# Side-chain replacements in an antibody Fv against a WYL domain-containing protein

This site on a WYL domain-containing protein from Pseudomonadota posed a mixed chemical problem. Its strands and loops presented arginines and glutamates alongside a histidine, aliphatic side chains, serines and exposed glycine backbone. A binder had to cover nonpolar surface while finding partners for the polar groups it took out of water.

Target sequence: MLSSSFWDFLQAYKETIMEQTLVVIHVRFANDGSVREIGECPSGTSPQDWFNALSRHSSNGYESLSGGRGAFRLEPAVIEQIKAAVLSPVT

Starting Fv: VH: DVQLVESGGGLVQPGGSRKLSCAASGFTFSNYDMHWVRQAPEKGLEWVAYIQYDGSLIYYADTVKGRFTISRDNPKNTLFLQMTSLRSEDTAMYYCAREAEPDDDEWGGMDVWGAGTTVTVSS VL: DIQLTQSPASLAVSLGQRVTISCRASESLKFFKDDALQWYQQKPGQPPKLLIYAASKLHSGVPARFSGSGSGTDFSLNIHPVEEDDIAMYFCQQDYQTPYTFGGGTKLEIK

Folding the sequences together gives this model.
């Protein structure tokens, strides 16, 4: 009984985590390959720097799309870590 | 005139192979992403494959992965679809389609289509 | 994979009336300020023809009596006034993520 209730809780918890929506960060590229527009870009960070940071810190979360588009699908916590790293002054 | 012309269809036995061609004219073919889309008789449209303008990115529908290969020859303004291990459910009209070139404020859609070529898989 | 559900599957209307064709996506198609959804017309014996891209933008050369609306998961194609030339199948299509997919189609007839 404890084992059954515990496993039911774990399954519901796993389903809740699996249903937690990844944040989608969209990208548009200009015809010359530069980043034209990118979602959730931190103030003071260029679109290109933000794209590069997401690319370096994400493992397999990026999909290229037709028409000069792309998407990162990342957990919110990962995005916040990358934002913090990008906004930190480093000398 | 902007035009796409498919060829290479016909009757083929199950398990057979066929290579479709799509000849492009009236535009700079190497600037455009391309698609293959098929339509079984009296059925809806099914996206089959995509290839980026320079050939560096390719996607397939799950129904054709491992059996079909999309390719392009930009100097010859030609798109190809190599089909192998053909099945009766591959019987369809096959269209090549050009994706609209993105610009500053616009993107999306297959804006030019060929008239199609029919592949019939029958014993 | 993103499913697109069109309704109705078919309809018949009188000339001059308004037609509304629905397309519902299984996931949001929102891409920045636009939606990654197209509408195509296919007349008998012809290839599809692009009508609407980005949910609401009219493709060049398409009559203004065609319009697209909606956002996120719910989209509509509107035709007003309906003309005899509009007898066709209509398909929605998404390019939000691979595999790209089409709706099942809507057959429009004039009664």

All structures and effects on binding were computed rather than measured, and may be mistaken. Binder residues are marked HC (heavy chain) or LC (light chain), and unmarked residues belong to the target. Numbering is sequential along each chain and follows no antibody scheme. The starting Fv was the first working design.

## 1. LC T98V

LC T98, in CDR-L3, hydrogen-bonded to E63. Its replacement by valine was computed to be neutral and was not kept. Valine only grazed E63 and L65, which suggested that the threonine hydroxyl had offered little net benefit.

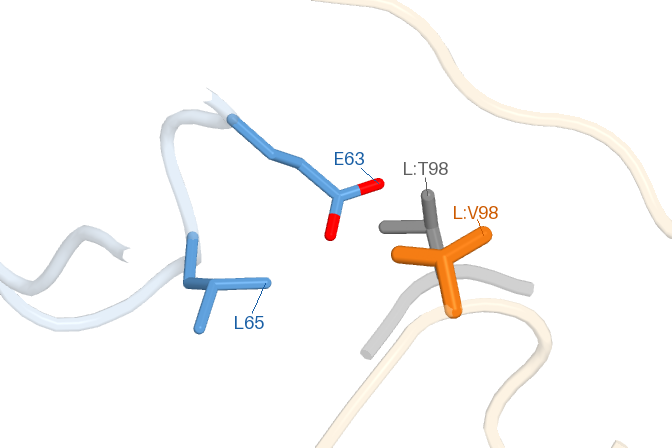
LC T98V near E63 and L65, with the old side chain gray, the new one orange and target residues blue. Each close-up shows one of several predicted models, with close polar atoms joined by dashes; some don't hold up in repeat predictions, and the text doesn't count them.

## 2. LC F31L

LC F31, in CDR-L1, lay against H26, R28 and R69. Leucine was expected to reduce affinity, so phenylalanine stayed. The variant could not be placed reliably on the target. A flat ring may have suited the planar histidine and arginine groups better than a branched chain did.

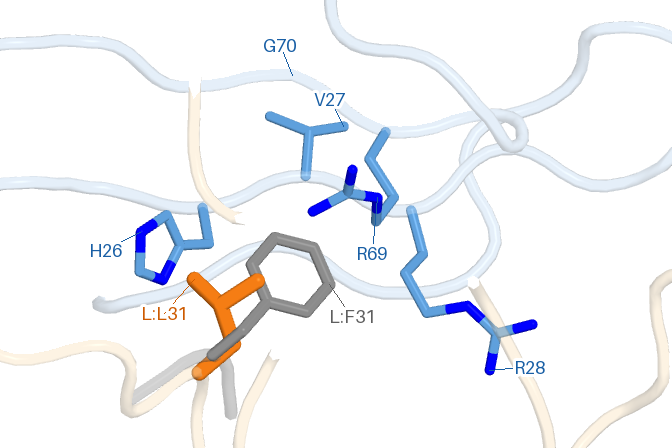
LC F31L laid onto the earlier design's pose, near H26, R28 and R69.

## 3. HC D103Q

In CDR-H3, HC D103 used its backbone to hydrogen-bond with R28 and R36. Glutamine left predicted affinity about the same and was not adopted. The bond to R28 survived, though that to R36 did not. Contact through the backbone probably made side-chain identity less important.

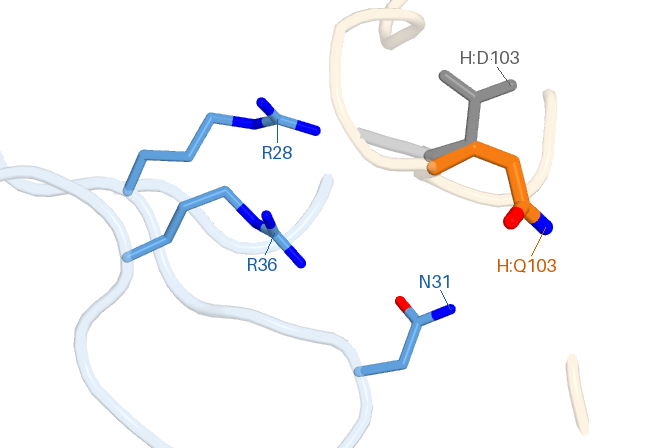
HC D103Q beside target residues R28, N31 and R36.

## 4. LC Q97E

LC Q97, in CDR-L3, formed a hydrogen bond with R73. Glutamate was expected to make little difference to affinity, and the working design stood. A salt bridge to R73 formed, but the cost of stripping water from the charges may have offset it.

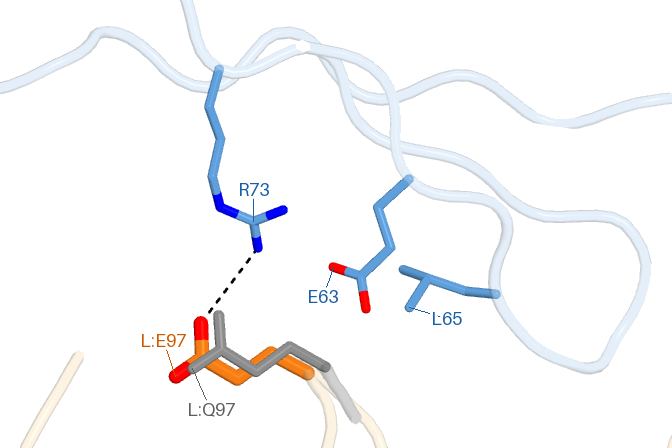
LC Q97E with E63, L65 and R73.

## 5. LC K30R

LC K30, in CDR-L1, only brushed H26. Arginine was computed to be neutral and was set aside. Its contact with H26 was just as marginal, so the larger cationic group apparently found no useful partner.

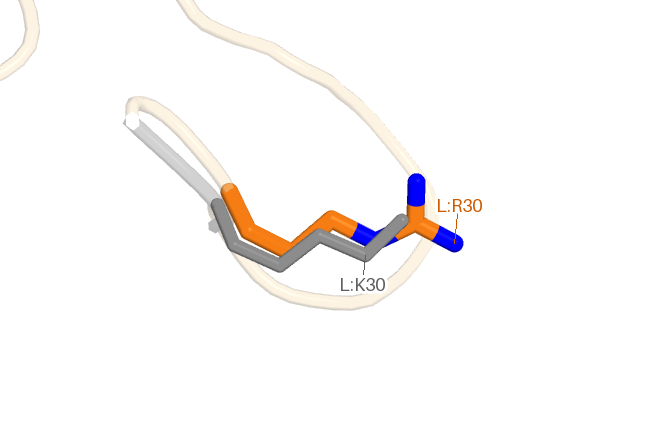
LC K30R, with no target residue near enough to draw.

## 6. LC K30G

The same lysine, at the fringe of H26, was next replaced by glycine. Predicted affinity again held level, and lysine remained. The faint contact persisted without a side chain, suggesting that this position contributed little.

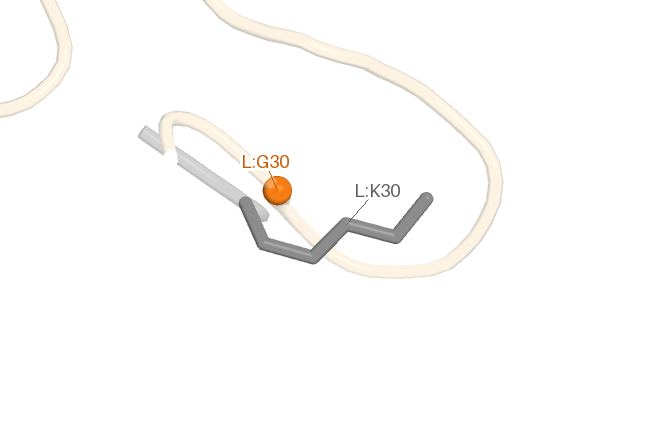
LC K30G, with no target residue within drawing range.

## 7. LC Y100D

LC Y100, in CDR-L3, rested on S66 and hydrogen-bonded to its side chain and backbone. Aspartate was computed to be neither favorable nor unfavorable and was not retained.

It scarcely reached S66. HC Y50 also lost S66, and HC L57 and HC Y59 lost S64. Meanwhile, LC F31 gained packing against V27 and L65, and the LC F32 backbone bonded to H26. These gains may have balanced the losses.

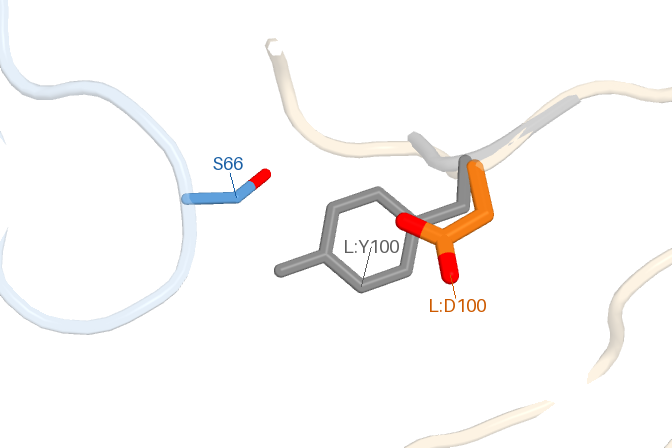
LC Y100D near S66, with the old binder laid onto the new pose.

## 8. LC F31N

Asparagine replaced the ring that contacted H26, R28 and R69. The change was computed to be unfavorable and was dropped. No dependable pose emerged, but a small polar amide plausibly covered too little of this patch.

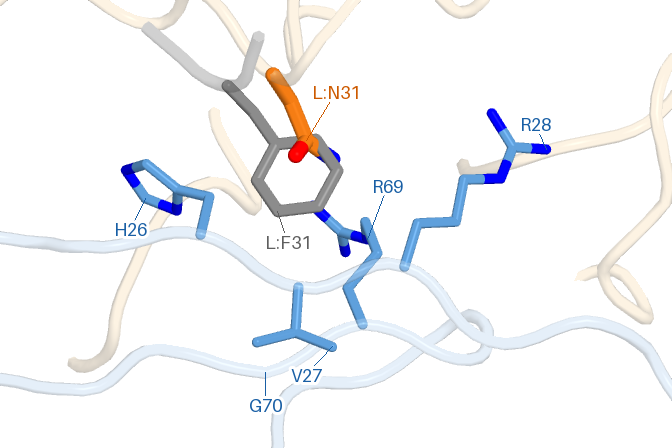
LC F31N with H26, R28 and R69.

## 9. LC F31I

Isoleucine was then tried in place of the same ring against H26, R28 and R69. It was expected to reduce affinity, and the working design was unchanged. Its binding geometry was uncertain. As with leucine, hydrophobicity alone seemed insufficient.

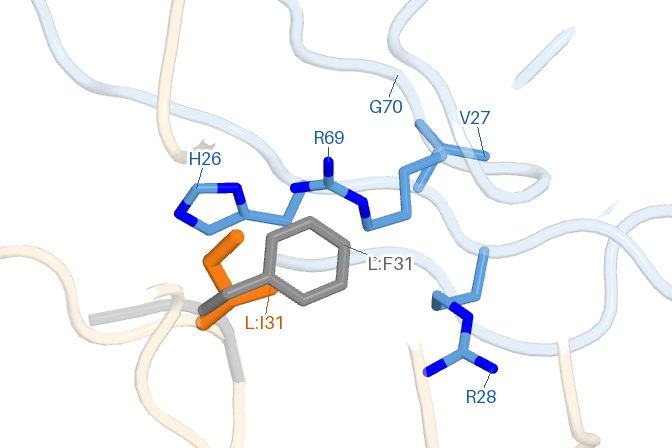
LC F31I beside H26, R28 and R69.

## 10. HC D33E

HC D33, in CDR-H1, hydrogen-bonded to the G67 backbone. Glutamate was expected to enhance affinity and entered the working design. It preserved that bond and added packing against S66. The extra methylene probably supplied contact surface while leaving the carboxylate within reach of the backbone.

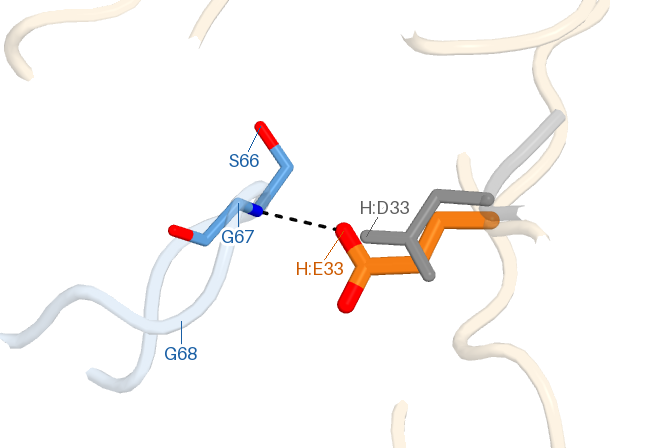
HC D33E alongside S66, G67 and G68.

## 11. LC F31T

With HC E33 in place, LC F31 still lay against H26, R28 and R69. Threonine was computed to be strongly unfavorable and was discarded. No trustworthy pose was obtained, though such a short side chain seemed unlikely to span the surface the ring had covered.

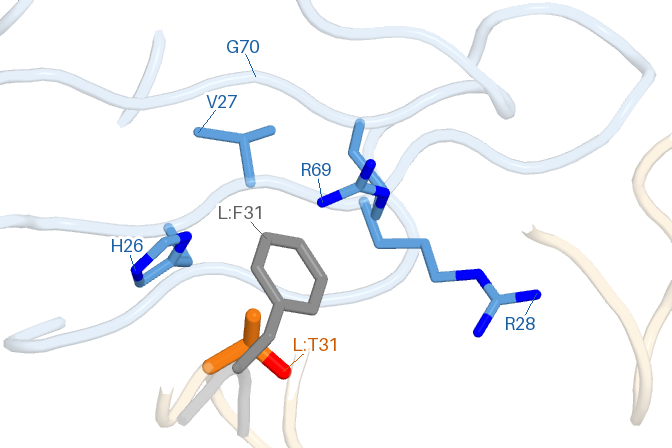
LC F31T near H26, R28 and R69.

## 12. LC F31L

Leucine again replaced the ring contacting H26, R28 and R69, now in the design carrying HC E33. It was expected to reduce affinity sharply and was not kept. The pose was again unresolved, so contacts could not explain why the penalty was larger than before.

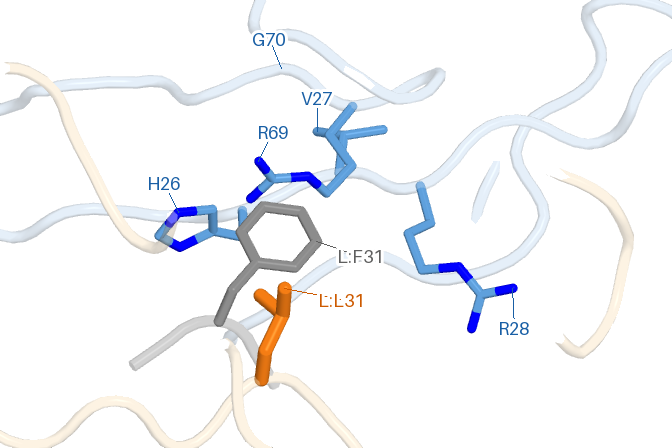
LC F31L with H26, V27, R28, R69 and G70.

## 13. LC F32R

LC F32, in CDR-L1, nestled among H26, V27, R28, E37 and I38. Arginine was computed to be highly unfavorable, and phenylalanine was retained. The variant had no reliable placement. Despite the nearby E37, a positive charge may have been poorly accommodated beside R28 and the nonpolar residues.

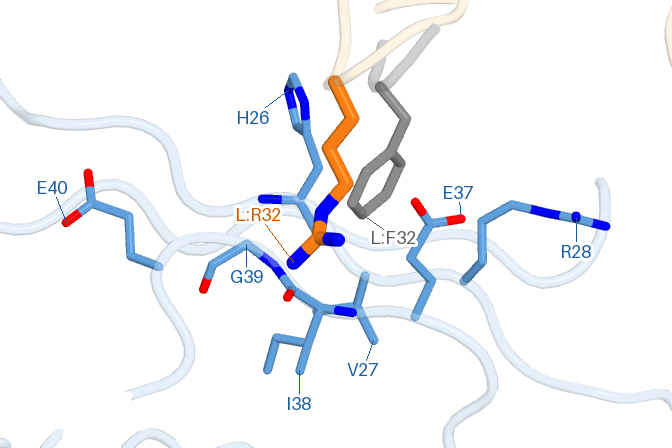
LC F32R laid onto the earlier design's pose, near H26, V27, R28, E37 and I38.

## 14. HC L57K

HC L57, in CDR-H2, leaned against S64. Lysine was computed to be favorable and was carried forward with HC D33E. It still contacted S64, presumably through its methylenes. HC Y59 gained packing against S64, while HC E99 lost its hydrogen bond to S66. This exchange did not clearly explain the improvement.

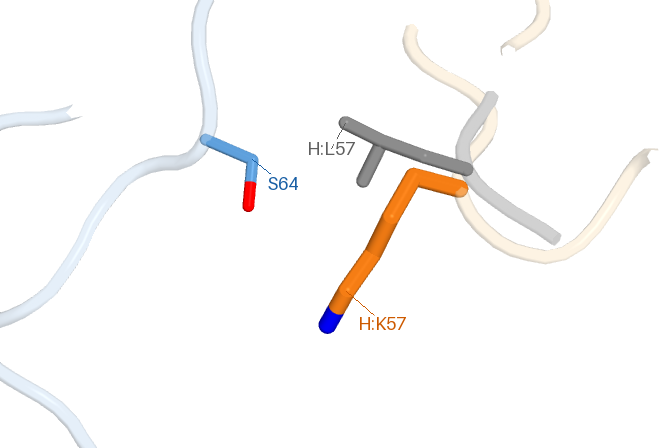
HC L57K next to S64.

## 15. LC F32L

Leucine replaced the ring lying among H26, V27, R28, E37 and I38. Affinity was expected to stay about the same, so the working design kept phenylalanine.

Leucine held the same neighbors and added a hydrogen bond from its backbone to H26. LC K33 formed a salt bridge with E37, and LC F31 traded R28 for L65. Taken with the arginine variant, this suggested that nonpolar bulk mattered more here than aromaticity.

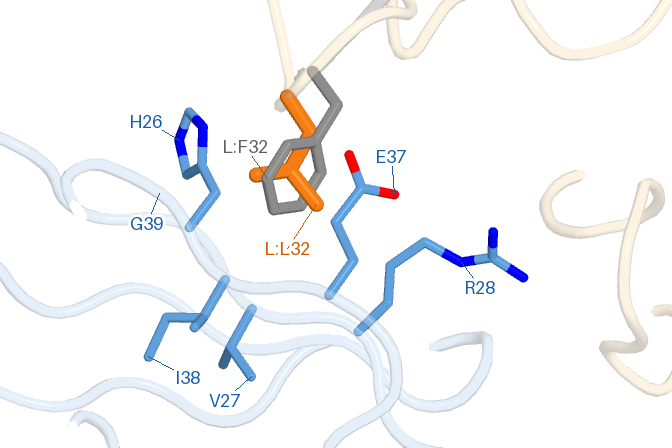
LC F32L among H26, V27, R28, E37 and I38.

## 16. LC T98W

By this stage, LC T98 packed against E63 and hydrogen-bonded to it through both backbone and side chain. Tryptophan was expected to enhance affinity and joined the working design.

It lay across E63 and L65 and hydrogen-bonded to the S64 backbone. HC E99 gained bonds to S66 and the G67 backbone, and LC Y100 bonded to R69. HC Y59 lost its packing against S64, and LC Y96 its bond to H26. Since valine had been neutral, the benefit probably came from the indole's reach and hydrogen-bonding ability, beyond simply being nonpolar.

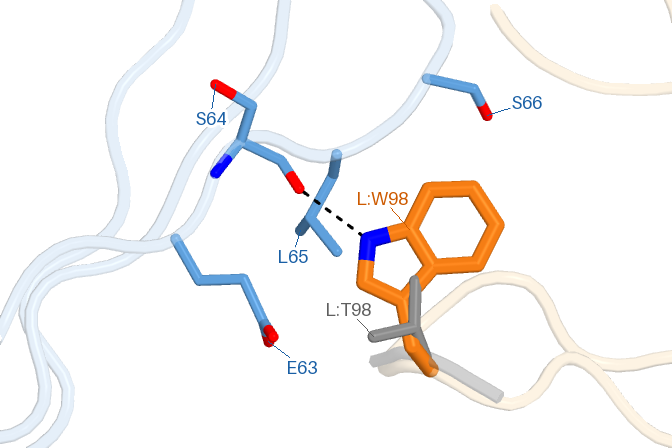
LC T98W beside E63, S64, L65 and S66.

## 17. LC D95N

LC D95, in CDR-L3, held R69 through a salt bridge and a hydrogen bond from its own backbone. Asparagine was expected to reduce affinity greatly and was rejected.

It made no persistent target contact, HC E99 lost contacts with S66 and G67, and HC Y59 left E63. New interactions, including HC K57 with S64 and LC D34 with R28, did not compensate. Because the two side chains are nearly the same size, the missing charge was the likely cause.

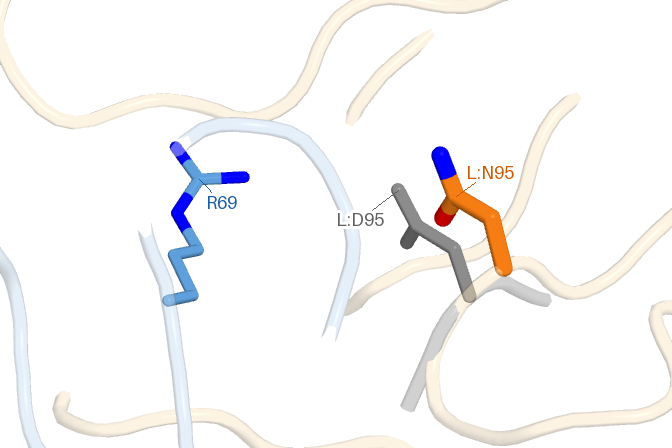
LC D95N next to R69.

## 18. LC Y100N

LC Y100 now packed against S66 and hydrogen-bonded to that residue's backbone and side chain, as well as to R69. Asparagine was computed to be strongly unfavorable, and tyrosine stayed.

Asparagine kept only a hydrogen bond to S66. HC E33 lost S66 and G67, and HC Y50 lost S66, although HC W107 and LC F31 gained packing. Aspartate had been tolerated earlier, so ring loss alone was no explanation. The later design may have relied more on tyrosine to support the contacts around S66, but the variants differed in both residue and background.

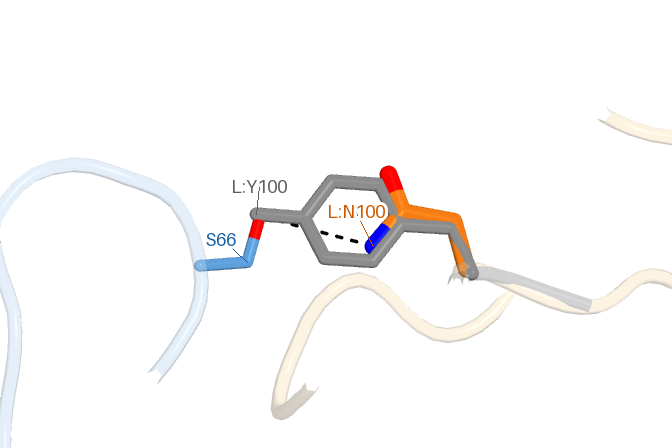
LC Y100N near S66, with the old binder laid onto the new pose.

## The final design

The best design carried HC D33E/L57K and LC T98W. It was computed to be far more favorable than the starting Fv, and its interface was modelled with confidence.

Final Fv: VH: DVQLVESGGGLVQPGGSRKLSCAASGFTFSNYEMHWVRQAPEKGLEWVAYIQYDGSKIYYADTVKGRFTISRDNPKNTLFLQMTSLRSEDTAMYYCAREAEPDDDEWGGMDVWGAGTTVTVSS VL: DIQLTQSPASLAVSLGQRVTISCRASESLKFFKDDALQWYQQKPGQPPKLLIYAASKLHSGVPARFSGSGSGTDFSLNIHPVEEDDIAMYFCQQDYQWPYTFGGGTKLEIK

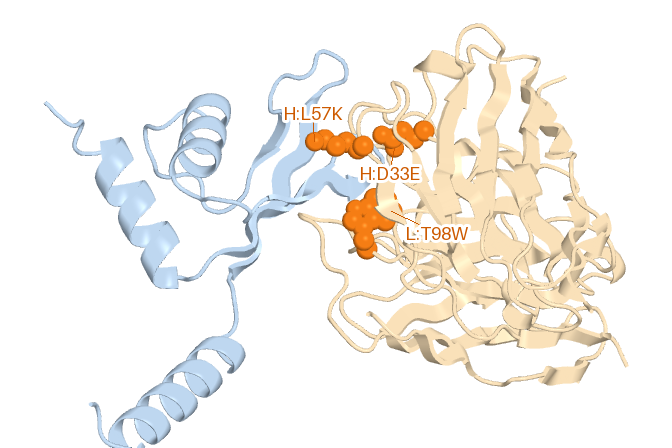
The whole final complex, with the target pale blue, the binder pale orange, and HC D33E/L57K and LC T98W as orange spheres.

## What this target wanted from a binder

The predictions favored an aromatic ring at LC 31 against H26, R28 and R69, nonpolar bulk (phenylalanine or leucine) at LC 32, and a carboxylate at LC 95 for R69. Along E63 to G67, they favored longer side chains: tryptophan at LC 98 and glutamate at HC 33, which both combined packing with a bond to the target backbone, and lysine at HC 57. In that setting, tyrosine was best retained at LC 100. HC E99 at S66 and G67, HC D104 at R36, and HC W107 at R28 and R69 also formed part of the interface but were never varied.

The predictions argued against aliphatic or small polar residues at LC 31, arginine at LC 32, neutralizing LC 95, and asparagine at LC 100. Replacements at LC 30 and HC 103, and a new salt bridge from LC 97, brought no expected gain in affinity.